Scientist: The target is outer membrane protein assembly factor BamE, from Pseudomonadota: MAALKPGIGGDEIRSRFGPPASEWHNEDGTVTWEYPQGPEGLQCHMLTLNAVRVLTRVEQVLAEPYFARIEKGWTHDRVRRLLGRPRTAVFFPLKREEVWDWRIESSHPGTQVLFNVHFDEAGAVTGTSRSEQSPGG

The starting minibinder is: ESIKDIIAKELDKLSKKQLRQFKKNFIEFVAKNPKISDAMKKKTKEGKEIKELYEAILLFVRYNLIFG

Co-folded model of the target and the binder:
């Protein structure tokens, strides 16, 4: 996604990067395309195009300003719209909760840092957390 | 209080080091006991229940290793 600038046409974006993982039609008539780096990737870009399919905004949503927007009571769809597809979504039957995670940047080489969103059985956000995993554990 | 609640409560008391050792021992115990491992493969109600409990325990251990 480096070198993407506002003013590029949607057809050029699709030619270079393929179809988006998701497409949302916003109330203001714009369209947002999701381009995740991949399941193991650290980035997810949300590309907003105007009504004539010209790129107007590029956002890397796996970052602190976006994580901070999440509130208790948010739905799956609202979180999905904000951050894109999670890396995993796992239901933990003994804890009676579902946890979505995204891999995010780590300042510690050799560690995997996950941003987690916790949902109760009704599908409502109960909180967020971060976890670090070392190899072997 | 269900059996799952009792197990979850006891596993909550363990450190991450203890949980890793429990996971290893639990997997080996099931693998070395054909009565349990074969029972989980059966399409009976009892076989499905045993398999679900086994998988739930491993998911609970994973949860606590991540978030504990």
């Amino acid at each position: 996604m480096a070198a993407l600038k506002p003013g590029i046409g949607g057809d050029e974006i699709r030619s270079r990067f393929g179809p988006p993982a998701s497409e949302w039609h916003n109330e203001d008539g714009t369209v947002t395309w999701e381009y995740p780096q991949g399941p193991e990737g650290l980035q997810c870009h949300m590309l907003t195009l105007n009504a004539v399919r010209v790129l107007t905004r590029v956002e890397q949503v796996l970052a602190e300003p976006y994580f901070a927007r999440i509130e208790k009571g948010w739905t799956h769809d609202r979180v999905r719209r904000l951050l894109g597809r999670p890396r995993t979504a796992v239901f933990f039957p003994l804890k009676r909760e579902e946890v979505w995670d995204w891999r995010i940047e780590s300042s510690h080489p050799g560690t995997q840092v996950l941003f987690n969103v916790h949902f109760d059985e009704a599908g409502a956000v109960t909180g967020t957390s971060r976890s670090e995993q070392s190899p072997g554990g | 209080e269900s059996i799952k609640d009792i197990i979850a409560k006891e596993l909550d008391k363990l450190s991450k080091k203890q949980l890793r050792q429990f996971k290893k021992n639990f997997i080996e115990f099931v693998a070395k006991n054909p009565k349990i491992s074969d029972a989980m493969k059966k399409k009976t109600k009892e076989g499905k229940e045993i398999k679900e409990l086994y998988e739930a325990i491993l998911l609970f251990v994973r949860y606590n290793l991540i978030f504990g």

All structures and binding outcomes here are computed predictions, not assay measurements.

The binder's A56, in helix 4, rests against the target's L94. Should I prioritize A56G when choosing which binders to make?

Colleague: No, predicted binding falls sharply, and no reliable bound arrangement emerges. Glycine removes the methyl group that meets L94 and may also loosen the helix.

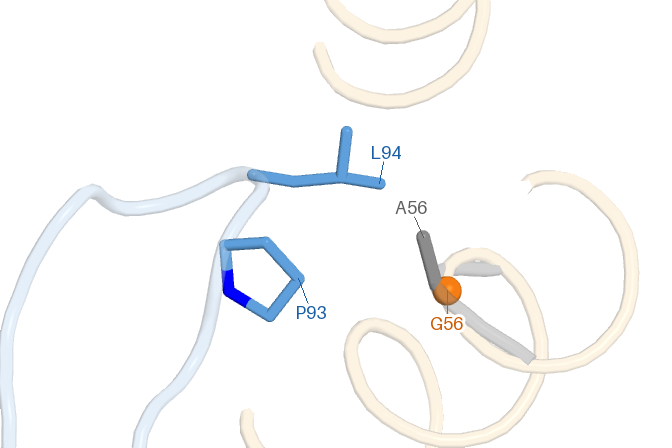
A56G overlaid on the parent's pose near target P93 and L94, with the old side chain gray, the new one orange and target residues blue. Throughout, dashed lines are the polar contacts of just the one model drawn; the text counts only contacts that most of the models share.

Scientist: In helix 1, A8 only grazes the target's L94. Does A8L tighten or loosen binding?

Colleague: It loosens it greatly, by the look of the prediction, which finds no convincing placement. Leucine may be too bulky for that space.

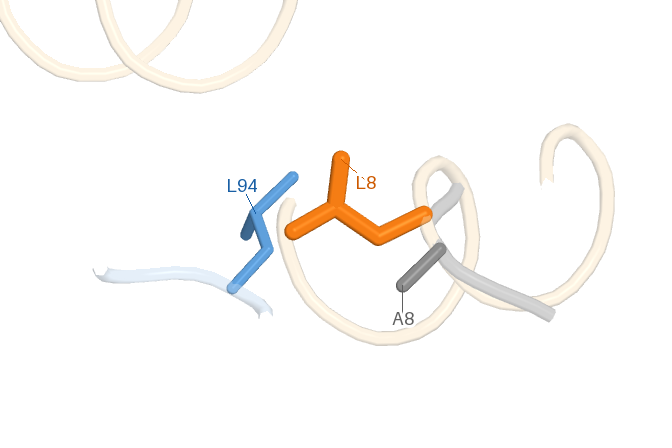
A8L overlaid on the parent's pose near target L94.

Scientist: D5 has no lasting target contact, while A56 meets the target's L94. Where does D5F with A56P land relative to the parent?

Colleague: Far below it in predicted binding, with the docking uncertain. Proline could disrupt helix 4, but the two effects can't be separated.

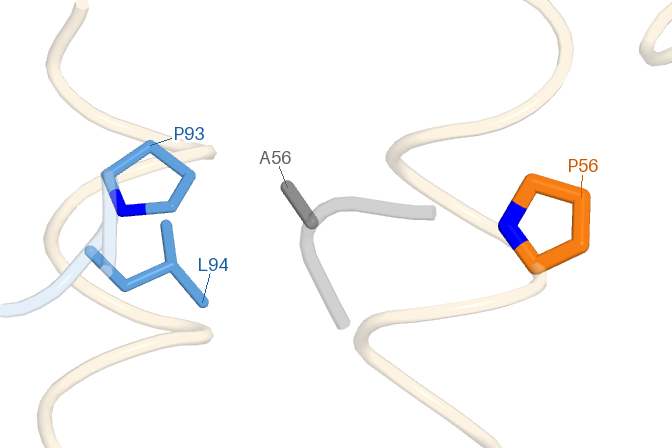
A56P overlaid on the parent's pose near target P93 and L94.

Scientist: In helix 4, Y63 lies against the target's F92, K95 and E97, hydrogen-bonding to E97. F67 covers target V99, N116 and H118. Is Y63D with F67V deleterious?

Colleague: Yes, severely, in the prediction, and no dependable complex forms. Losing both rings probably strips away much of the packing, and aspartate could repel E97, though neither substitution is tested alone.

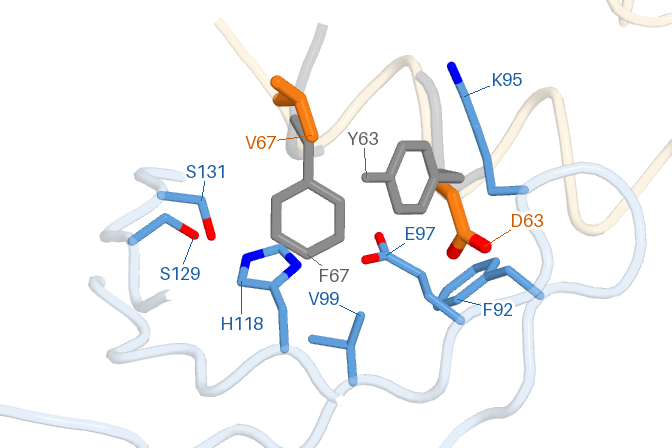
Y63D and F67V overlaid on the parent's pose near target F92, K95, E97, V99 and H118.

Scientist: K4 leans on the target's L94, and N64 brushes its K95. Is binding preserved with K4R and N64L?

Colleague: Preserved and improved, as modelled, so this variant becomes the parent. R4 still meets L94, L64 makes no stable target contact, and the binder's D12 loses its salt bridge to target K95. The contacts don't explain the gain or assign it to either substitution.

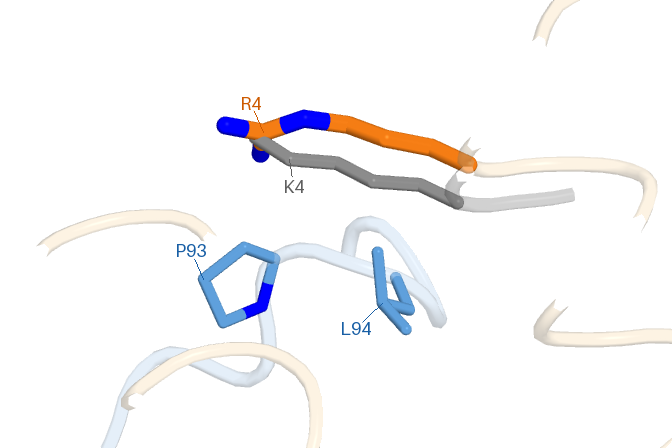
K4R near target P93 and L94.

Scientist: A56 now touches both P93 and L94 on the target. I'm worried A56V might wreck binding. Should I be?

Colleague: Yes, binding is predicted to worsen drastically, with no trustworthy pose. Branched valine suits helices less than alanine and may crowd this target loop.

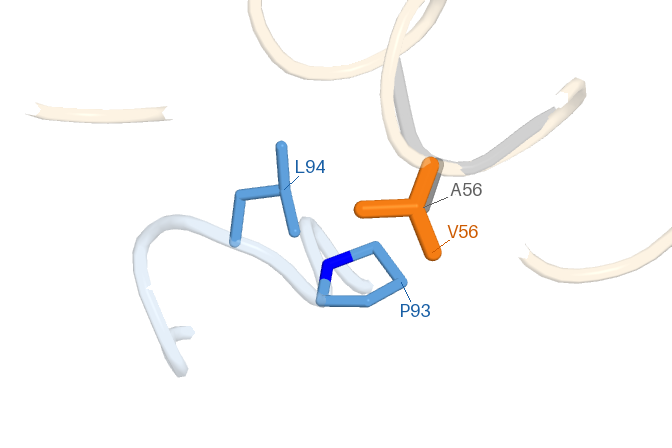
A56V overlaid on the parent's pose near target P93 and L94.

Scientist: In this parent, D5 forms a salt bridge with the target's R96. Should I prioritize D5N?

Colleague: No, expected binding drops steeply. N5 holds no steady target contact, and the binder shifts position. Asparagine is similar in size but neutral, which suggests the charge helps anchor helix 1.

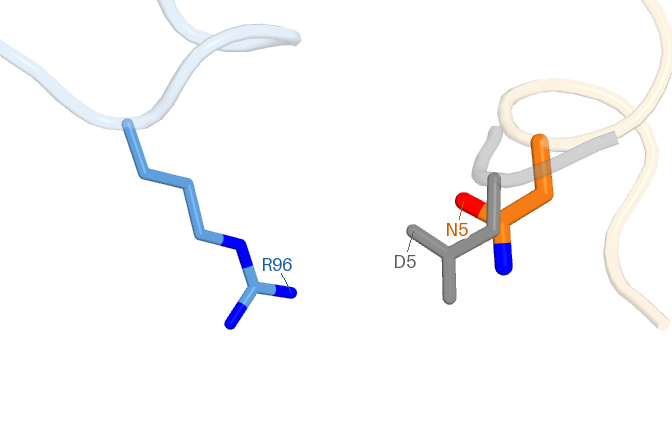
D5N near target R96.

Scientist: F60, in helix 4, packs against the target's L94 and K95. Does F60E tighten or loosen binding?

Colleague: It tightens it, in the model, and is carried forward. E60 keeps both contacts and adds a salt bridge to K95 and a hydrogen bond to its backbone. The binder's D12 also pairs with K95 again, and its R62 settles against target F92. Glutamate probably suits this spot because its carbons supply packing while its tip complements the lysine.

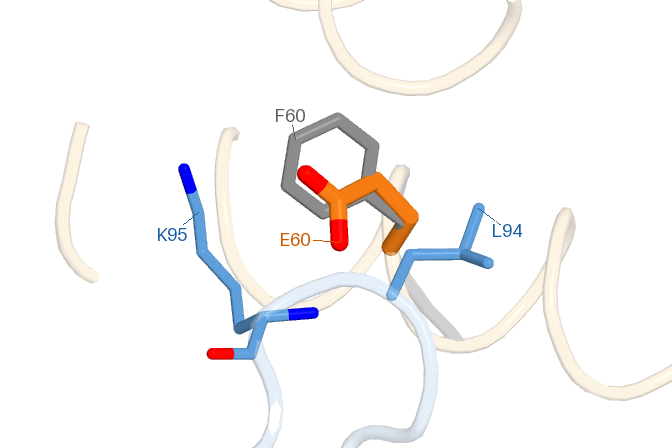
F60E near target L94 and K95.

Scientist: L59 sits against the target's F92 and P93, and I66 just reaches its S131. Where does L59I with I66Q land?

Colleague: Below the parent in predicted binding. I59 keeps F92 but trades P93 for target V90, and Q66 packs against and hydrogen-bonds to S131. The binder's F67 gains contact with F92 while R62 loses it. The new bond may not repay the rearranged packing, but either substitution could be responsible.

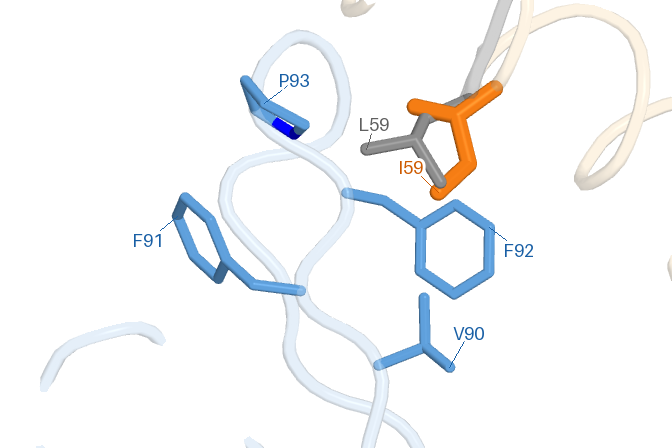
L59I near target V90, F91, F92 and P93.

Scientist: G68, in the binder's tail, has no persistent target contact. Is G68R deleterious?

Colleague: No, it is predicted to be advantageous, and this becomes the parent. R68 has no persistent contact either, and the bridge from binder D12 to target K95 disappears, so the contacts leave the gain unexplained.

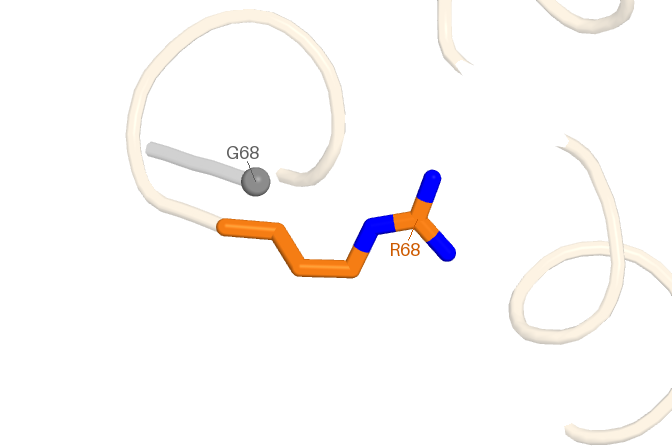
G68R, with no target residue close enough to be drawn.

Scientist: A56 contacts the target's P93 and L94, and I57 skims L94. Is binding preserved with A56D and I57V?

Colleague: No, predicted binding is reduced, although both positions keep those contacts. A charge against a nonpolar loop may be costly, but I57V could contribute too.

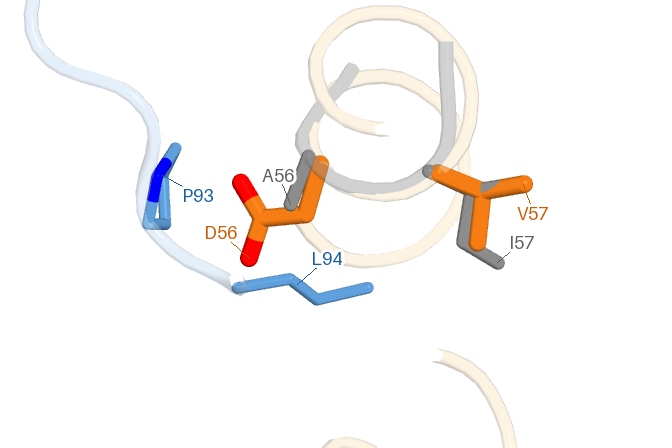
A56D and I57V near target P93 and L94.

Scientist: R4 rests on the target's L94. Should I worry about reverting it with R4K?

Colleague: No, it seems to leave modelled binding alone, and the parent keeps R4. Lysine also packs on L94, plausibly through its similar carbon chain. That hints that N64L mattered more in the earlier pair, although the parent has changed since.

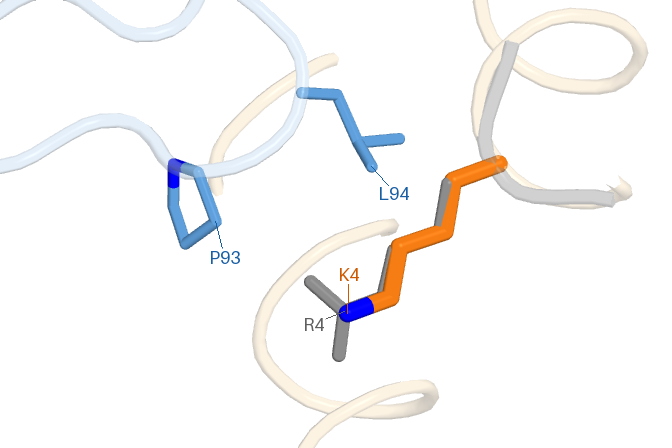
R4K near target P93 and L94.

Scientist: Should I prioritize R4I, at that same contact with target L94?

Colleague: No particular reason; predicted binding is about unchanged, so R4 stays. I4 hardly reaches L94, while binder D12 regains its bridge to target K95. Position 4 apparently needs neither a positive charge nor close packing.

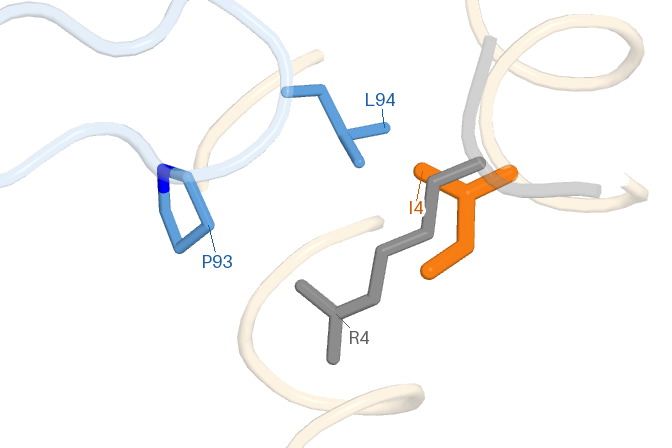
R4I near target P93 and L94.

Scientist: Back at A56, against the target's P93 and L94, does A56K tighten or loosen binding?

Colleague: It loosens it a great deal, going by the prediction. K56 still touches both residues, but a long, charged side chain probably fits poorly at such a close, nonpolar contact.

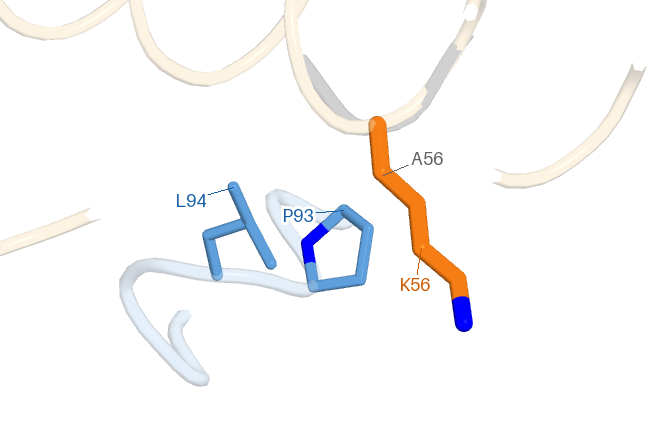
A56K near target P93 and L94.

Scientist: L64 makes only glancing contact with the target's K95. Where does L64M land?

Colleague: On par in computed binding, and the parent keeps leucine. M64 is just as peripheral to K95. Both residues are nonpolar and favor helices, which may make them interchangeable here.

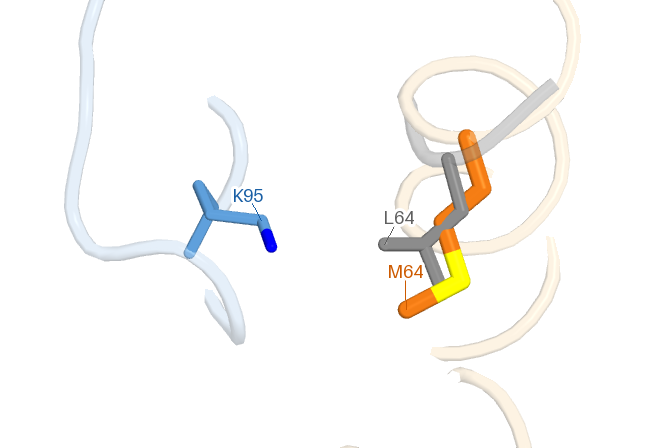
L64M near target K95.

Scientist: Is A56W deleterious, where the alanine meets target P93 and L94?

Colleague: Yes, heavily so in the model, although W56 touches both. With smaller, larger and charged replacements all in losing variants, I infer a snug fit that suits alanine's single methyl group.

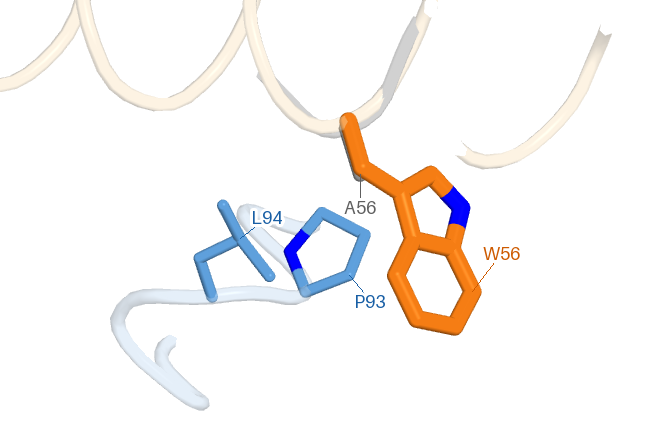
A56W near target P93 and L94.

Scientist: L59 packs against the target's F92 and P93, and F67 against its F92, V99, N116 and H118. Is binding preserved with L59K and F67W?

Colleague: No, predicted binding is greatly reduced, and the binder finds no credible position. Lysine brings charge to a nonpolar patch, and tryptophan may overfill its site. Either could be the cause.

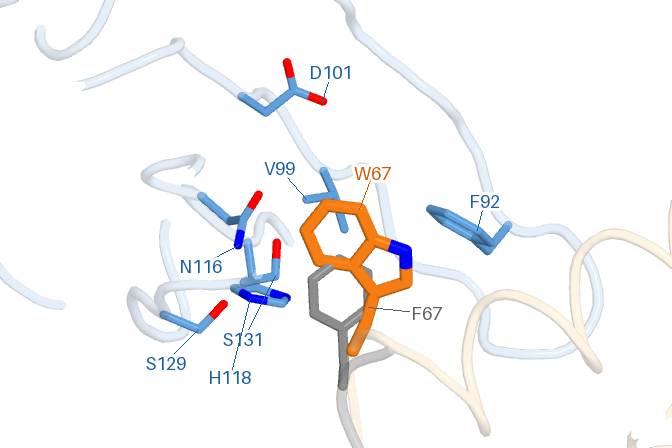
F67W overlaid on the parent's pose near target F92, V99, N116 and H118.

Scientist: Which design comes out best, and what does this target want?

Colleague: The best carries K4R, F60E, N64L and G68R. It is predicted to bind far better than the start, with a confidently modelled interface: ESIRDIIAKELDKLSKKQLRQFKKNFIEFVAKNPKISDAMKKKTKEGKEIKELYEAILLEVRYLLIFR

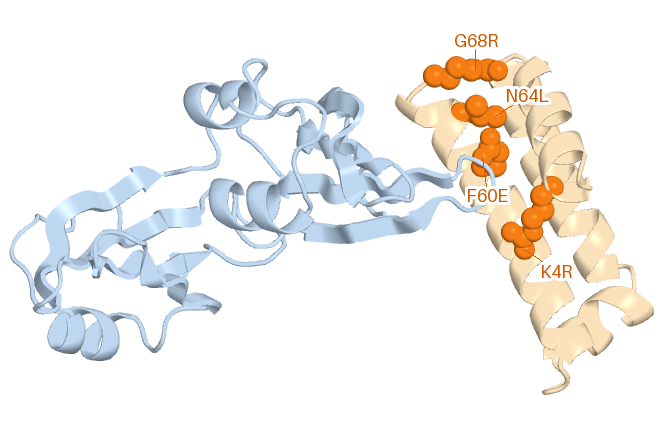
The whole final complex, with the target pale blue, the binder pale orange and side chains that differ from the start as orange spheres.

Colleague: The predictions favor helix 4 lying along the target's P93–K95 loop and neighboring strands. The binder needs a small nonpolar residue at 56, preferably alanine, against P93 and L94. Acidic side chains are favored at 5 and 60, pairing with target R96 and K95.

Binder L59, R62, Y63 and F67 gather around target F92, with Y63 also hydrogen-bonding to E97 and F67 reaching V99, N116 and H118. Keeping leucine at 59 and the original rings at 63 and 67 looks safest, though these were only changed in pairs. Position 4 tolerates arginine, lysine or isoleucine, and 64 leucine or methionine. Arginine is favored at 68 for no evident reason.

The predictions argue against replacing A56, adding bulk at A8 or neutralizing D5.